Side-chain changes in a minibinder against sporulation protein YabP

The target was the sporulation protein YabP from Eubacteriales.

Target sequence: MTDIQGRHNAIMENRSKLMLTGVNDVERFDENAVVLYTQLGELTIKGEKLHISEMSLESGELNIDGEISALIYGQRDAVSKLGFFGKLLR

Starting binder sequence: PPPKELTEEVLDRVQYALFSEDIEVLEEAIELARRLIAANPEKKHDDRLLRTAIPVGRRHLERARARAAQ

Backbone model:
């Protein structure tokens, strides 16, 4: 899908807090990984002791605390399993 | 016995469970989240996090149920 309202920002402080905007869905979340979908496609966050400290699905905001080691964007397949089939169910 | 106090450790455990692929884990996590909100009204920030996470957990639960029904 093409253009979406708003923007996606990722602001990281001290590799211990990550503040995200433009978040459309959170597919997977445990203490070592967060897989989510942004207006720019899939974003995988790797780390340790990851947890959500703020979440607003209405505004698309998500704050993650923990020990952050990587941010990996996967643009080619911007739609999760729920993305393609989930659009049909949304 | 399920926890009644909404400690940081309990909040993390419930959050992780709400993104599980296991139907029973999801069902238990959603119910526990609701009970924790009710039992800890003074923890407004944590309650808001759980209230926001419950619909996400329900979506995962419906997805898991749909897979099992196929």
């Amino acid at each position: 899908m093409t253009d979406i309202q708003g923007r996606h920002n990722a602001i990281m402080e001290n590799r211990s807090k990550l503040m995200l905007t433009g978040v459309n869905d959170v597919e997977r979340f445990d203490e070592n990984a967060v897989v989510l979908y942004t207006q720019l496609g899939e974003l995988t966050i790797k780390g340790e002791k990851l947890h959500i400290s703020e979440m607003s699905l209405e505004s698309g905001e998500l704050n993650i605390d923990g020990e952050i080691s990587a941010l990996i964007y996967g643009q080619r397949d911007a739609v999760s399993k729920l993305g393609f089939f989930g659009k049909l169910l949304r | 016995p399920p926890p009644k106090e909404l400690t940081e450790e309990v909040l993390d455990r419930v959050q992780y469970a709400l993104f599980s692929e296991d139907i029973e884990v999801l069902e238990e996590a959603i119910e526990l989240a609701r009970r924790l909100i009710a039992a800890n009204p003074e923890k407004k920030h944590d309650d808001r996090l759980l209230r926001t996470a419950i619909p996400v957990g329900r979506r995962h639960l419906e997805r898991a149920r749909a897979r099992a029904a196929q």

All structures and outcomes described here were predicted by computation, and none was tested experimentally.

The first mutant combined the binder changes F19->D, A53->V and R63->K. F19, on helix 1, had packed against target V26, F29 and I52, while A53 and R63, on helix 3, had only grazed target M55 and E27, respectively. Predicted affinity fell below that of the starting design, and no reliable binding pose emerged. Placing a carboxylate on a hydrophobic patch was a likely cost, although that change was not tested alone.

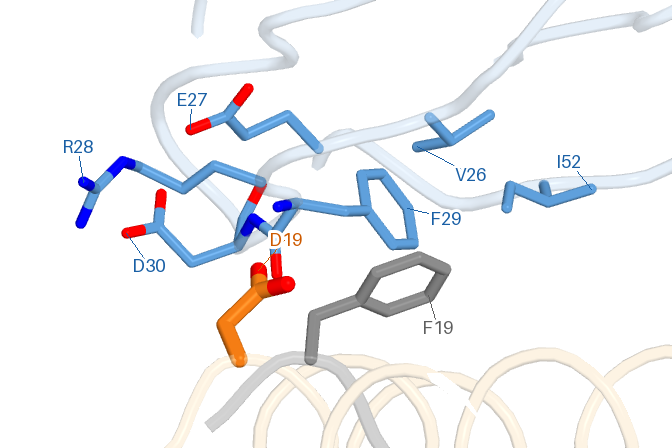
F19->D is overlaid on the earlier pose, with the old side chain in gray, the new in orange and target residues, including V26, F29 and I52, in blue. Throughout, dashed lines are the polar contacts of just the one model drawn; the text counts only contacts that most of the models share.

The starting sequence remained the working design, the best so far and the parent of each new mutant. Y16->R replaced a helix 1 tyrosine that lay against target F29, D30 and E31 and hydrogen-bonded to the backbone of L50. Predicted affinity was lower, and the binder could not be placed with confidence. A flexible, charged arginine probably could not reproduce the ring's packing, despite the acidic residues nearby.

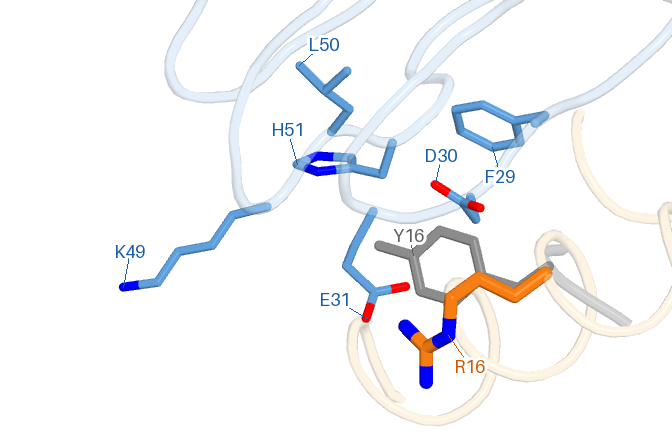
Y16->R is overlaid on the earlier pose beside target F29, D30, E31 and L50.

E8->Y altered a helix 1 glutamate that just brushed target H51. This mutant was inferior to the working design by the score. Its pose was uncertain, and so marginal an original contact did not explain the loss.

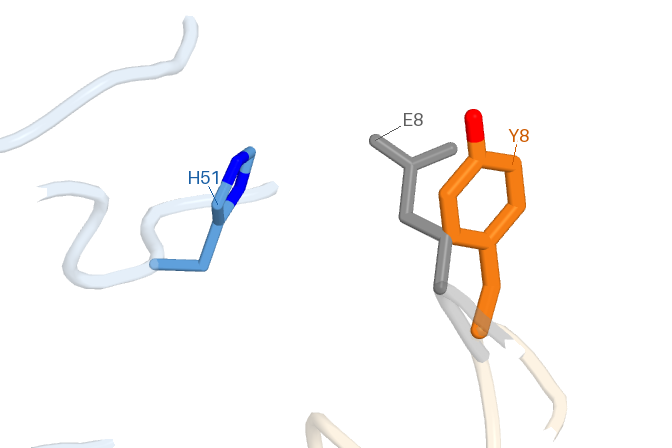
E8->Y is shown with target H51.

On helix 3, T52->S trimmed a threonine that rested on target M55. Predicted affinity fell, and no dependable complex was modelled. Serine lacks threonine's methyl group, which may have supported a close fit against the methionine.

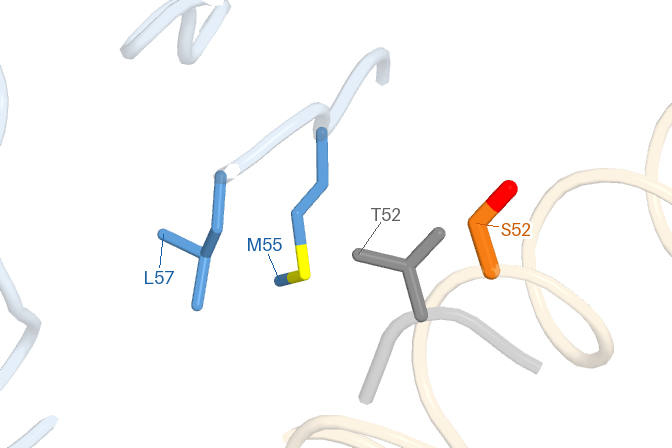
T52->S appears beside target M55 and L57.

R63->I exchanged the arginine that grazed target E27 for a branched hydrophobic residue. The result was a lower predicted affinity and an unresolved pose. The faint original contact offered no clear reason.

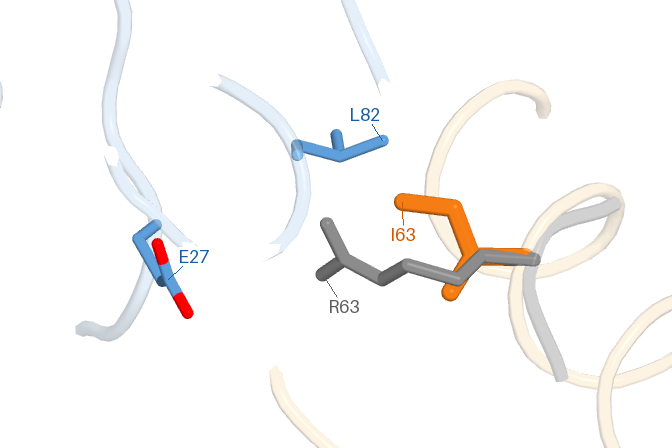
R63->I is overlaid on the earlier pose near target E27 and L82.

R59->V replaced a helix 3 arginine that formed a salt bridge with target D25. Predicted affinity was essentially unchanged, and the working design was retained. The binder adopted a different pose, with V59 against target M55 and L57, so new hydrophobic contact may have offset whatever the old arrangement supplied.

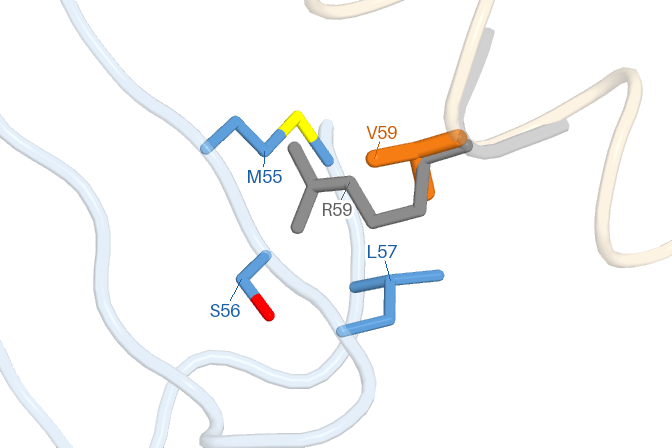
R59->V is shown with target M55, S56 and L57, the old binder overlaid on the new pose.

F19->M, T52->K and R63->V were made together. The original residues had met the target's V26, F29 and I52 patch, its M55 and, faintly, its E27, respectively. By the score the mutant was inferior, and it had no trustworthy pose. Losing the aromatic ring or setting a charge beside M55 could have contributed, but the effects were inseparable.

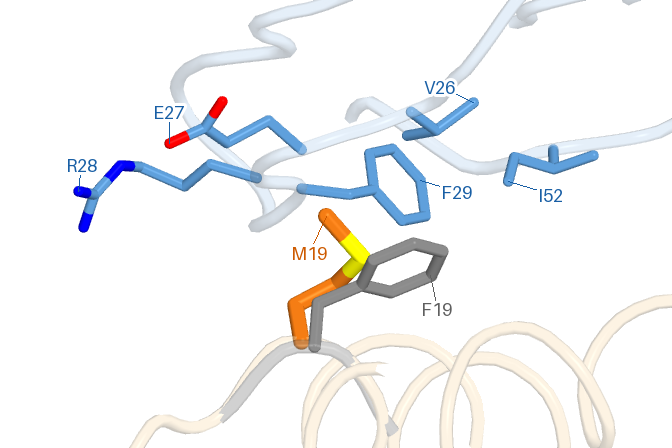
F19->M is overlaid on the earlier pose among target V26, F29 and I52.

Another mutant carried L49->R, R59->L and R63->E, all on helix 3. L49 had lain against target S53 and E54, R59 had paired with D25, and R63 had skimmed E27. Predicted affinity fell, and the binder's placement became uncertain. Possible causes included lost leucine packing and repulsion between the new glutamate and the acidic target strand.

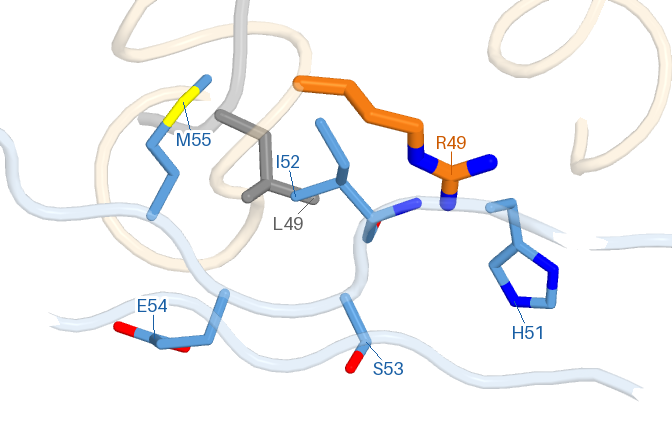
L49->R is overlaid on the earlier pose along target H51 to M55.

R48->M, T52->I and R59->Y altered, in turn, an arginine with no persistent target contact, the threonine on target M55 and the arginine paired with target D25. This combination had a lower predicted affinity than the working design. With no reliable pose to inspect, the loss could not be traced to any one change.

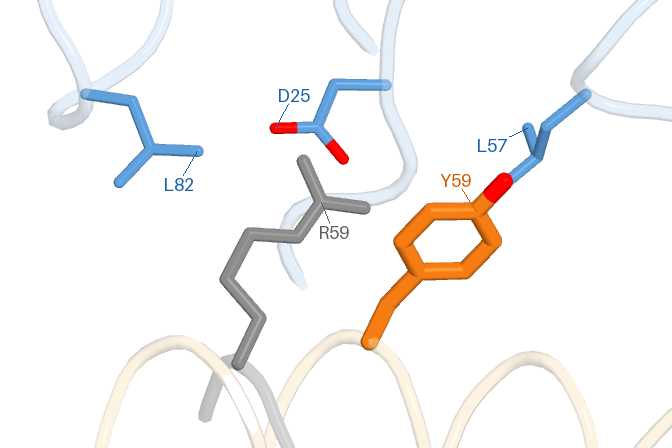
R59->Y is shown with target D25, L57 and L82.

Y16->L put an aliphatic side chain in place of the ring that contacted target F29, D30, E31 and the L50 backbone. The mutant was inferior by the score and lacked a well-defined pose. Together with the arginine result, this suggested that the site favored tyrosine's flat ring, its hydrogen-bonding hydroxyl or both.

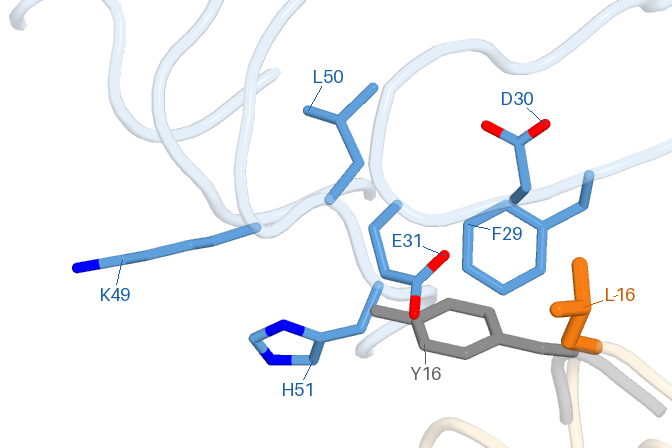
Y16->L appears beside target F29, D30, E31 and L50.

D12->Y replaced a helix 1 aspartate that sat against target H51. Predicted affinity rose, and the mutant became the working design. Y12 both packed against H51 and hydrogen-bonded to it. Tyrosine probably suited the histidine by offering a broad aromatic surface and a polar group in one side chain.

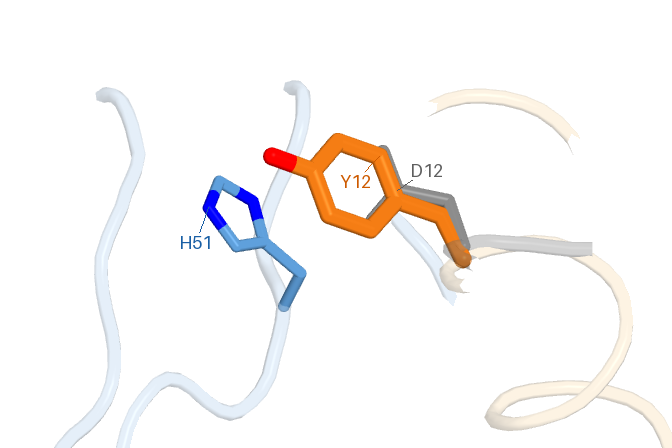
D12->Y is shown with target H51.

With Y12 in place, F19->Y added a hydroxyl to the ring lying on target V26, F29 and I52. Predicted affinity was lower, so the change was set aside. Y19 kept those contacts and reached target R28, and binder R63 gained a salt bridge with target E27, but binder Q15 lost its packing against target I52. In this background, accommodating the hydroxyl may have cost more than the new contacts returned.

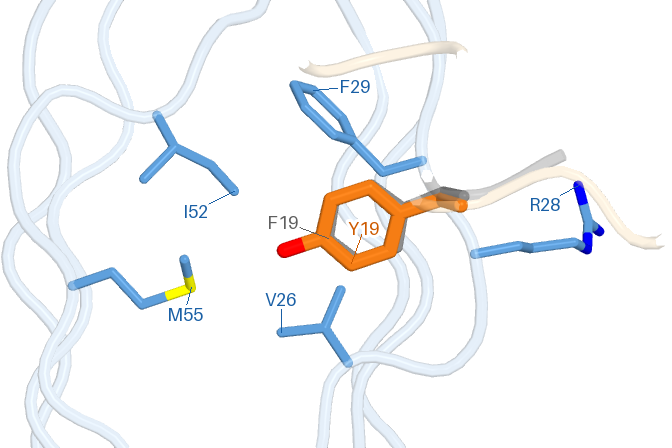
F19->Y appears among target V26, R28, F29 and I52.

R59->S substituted a small polar residue for the arginine bridging to target D25. The mutant was superior by the score and was carried forward with Y12. S59 made no lasting contact with the target, so its own interactions did not explain the gain. As with valine, the salt bridge from this position appeared dispensable.

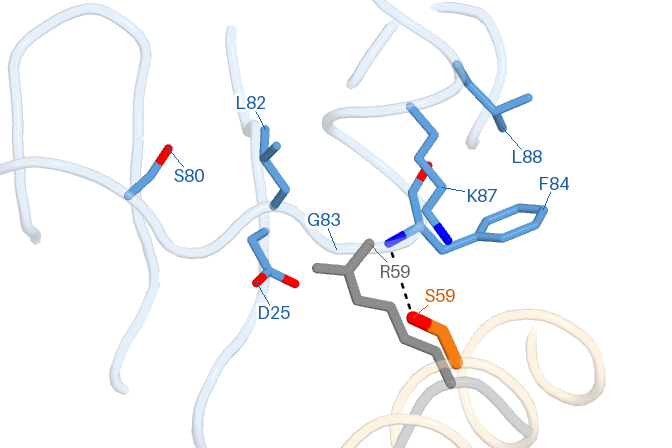
R59->S is shown near target D25, L82 and F84.

H45->N, L49->I and R63->I were then combined on helix 3. In the working design, H45 hydrogen-bonded to target E54 and the S53 backbone, L49 packed against the same two residues, and R63 now formed a salt bridge with target D25. Predicted affinity fell sharply, and no credible pose remained. Shortening the histidine, reshaping the leucine and removing the charge may have disturbed several supports at once.

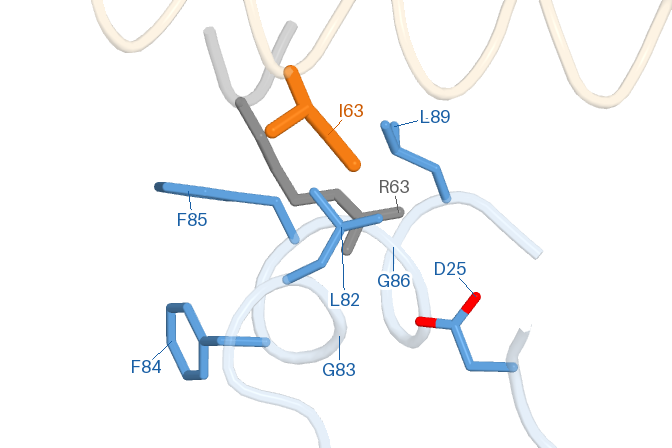
R63->I is shown near target D25, L82 and F85.

F19->Y, A53->L and S59->R were introduced into the same working design. F19 had covered target V26, F29 and I52, A53 had scarcely reached target M55, and S59 had no stable partner. Predicted affinity was higher, and all three changes were kept. Y19 contacted target V26, R28 and F29, L53 packed against M55, and R59 again paired with D25. Binder Q15 gained contact with target F29, binder L49 moved from target E54 to I52, and binder H60 lost its contacts with target V26 and E27. Fuller hydrophobic packing by L53 was a plausible reason, since tyrosine at 19 and arginine at 59 had each been the poorer option in single comparisons, but the leucine was never tested alone.

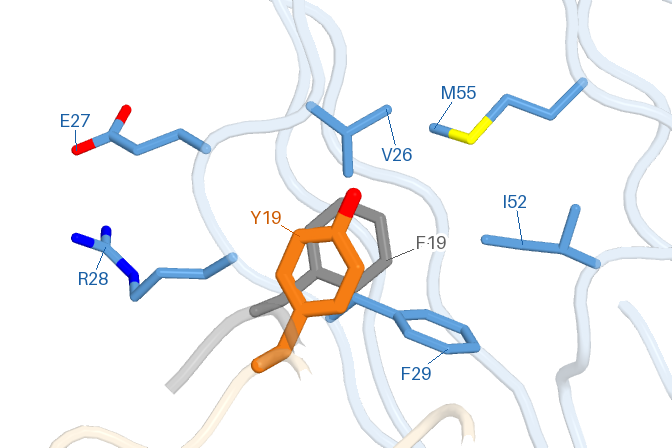
F19->Y appears with target V26, R28, F29, I52 and M55.

Y12->S, T52->M and L53->F changed the tyrosine bonded to target H51 and both residues resting on target M55. This mutant was far inferior to the working design by the score. S12 still touched H51 but made no hydrogen bond, while M52 met target M55 and L57, and F53 met target I52 and M55. The loss of the tyrosine, crowding around M55 or both could have been responsible.

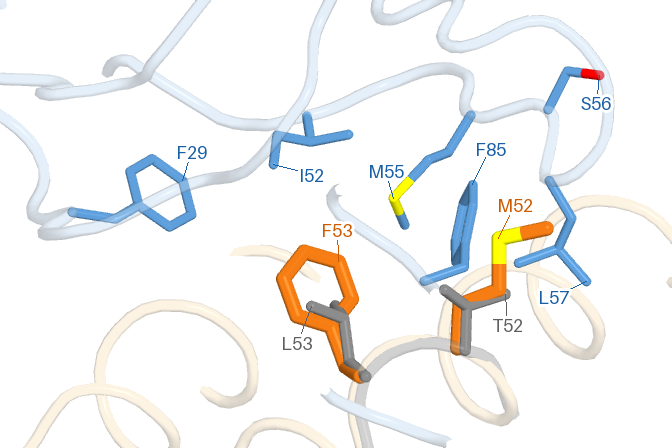
T52->M and L53->F are shown with target I52, M55 and L57, the old binder overlaid on the new pose.

The best design overall thus carried D12->Y, F19->Y and A53->L. Its predicted affinity was far higher than that of the starting design, and its interface was modelled with confidence.

Final binder sequence: PPPKELTEEVLYRVQYALYSEDIEVLEEAIELARRLIAANPEKKHDDRLLRTLIPVGRRHLERARARAAQ

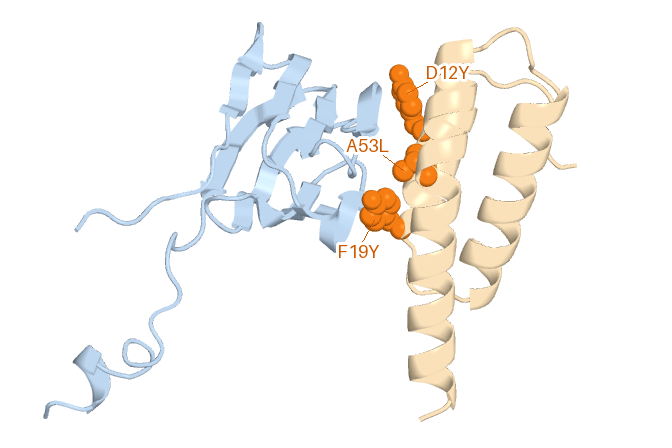
The final complex is shown with the target in pale blue, the binder in pale orange and the side chains that differ from the start as orange spheres.

Taken together, the predictions favored a binder that covered the target's strands with aromatic and aliphatic side chains while hydrogen-bonding to its backbone. On binder helix 1, this meant tyrosine at 12 for target H51, tyrosine at 16 for target F29 to E31 and the L50 backbone, and an aromatic ring at 19 over target V26 and F29. Tyrosine at 19 was favored only alongside other changes. Binder Q15, which was never varied, bonded to the backbone of target I52.

On helix 3, the favored arrangement had histidine at 45 bonding to target S53 and E54, leucine at 49 against target I52, and threonine at 52 with leucine at 53 against target M55. The evidence for 45, 49 and 53 came only from combined changes. Position 59 was permissive, accepting valine or serine as well as the arginine that paired with target D25.

The predictions argued against arginine or leucine at binder position 16, serine at 52, tyrosine at 8 and isoleucine at 63. Less directly, they disfavored a charge at 19 or 52 beside hydrophobic target residues, and a small residue at 12 combined with bulkier ones at 52 and 53.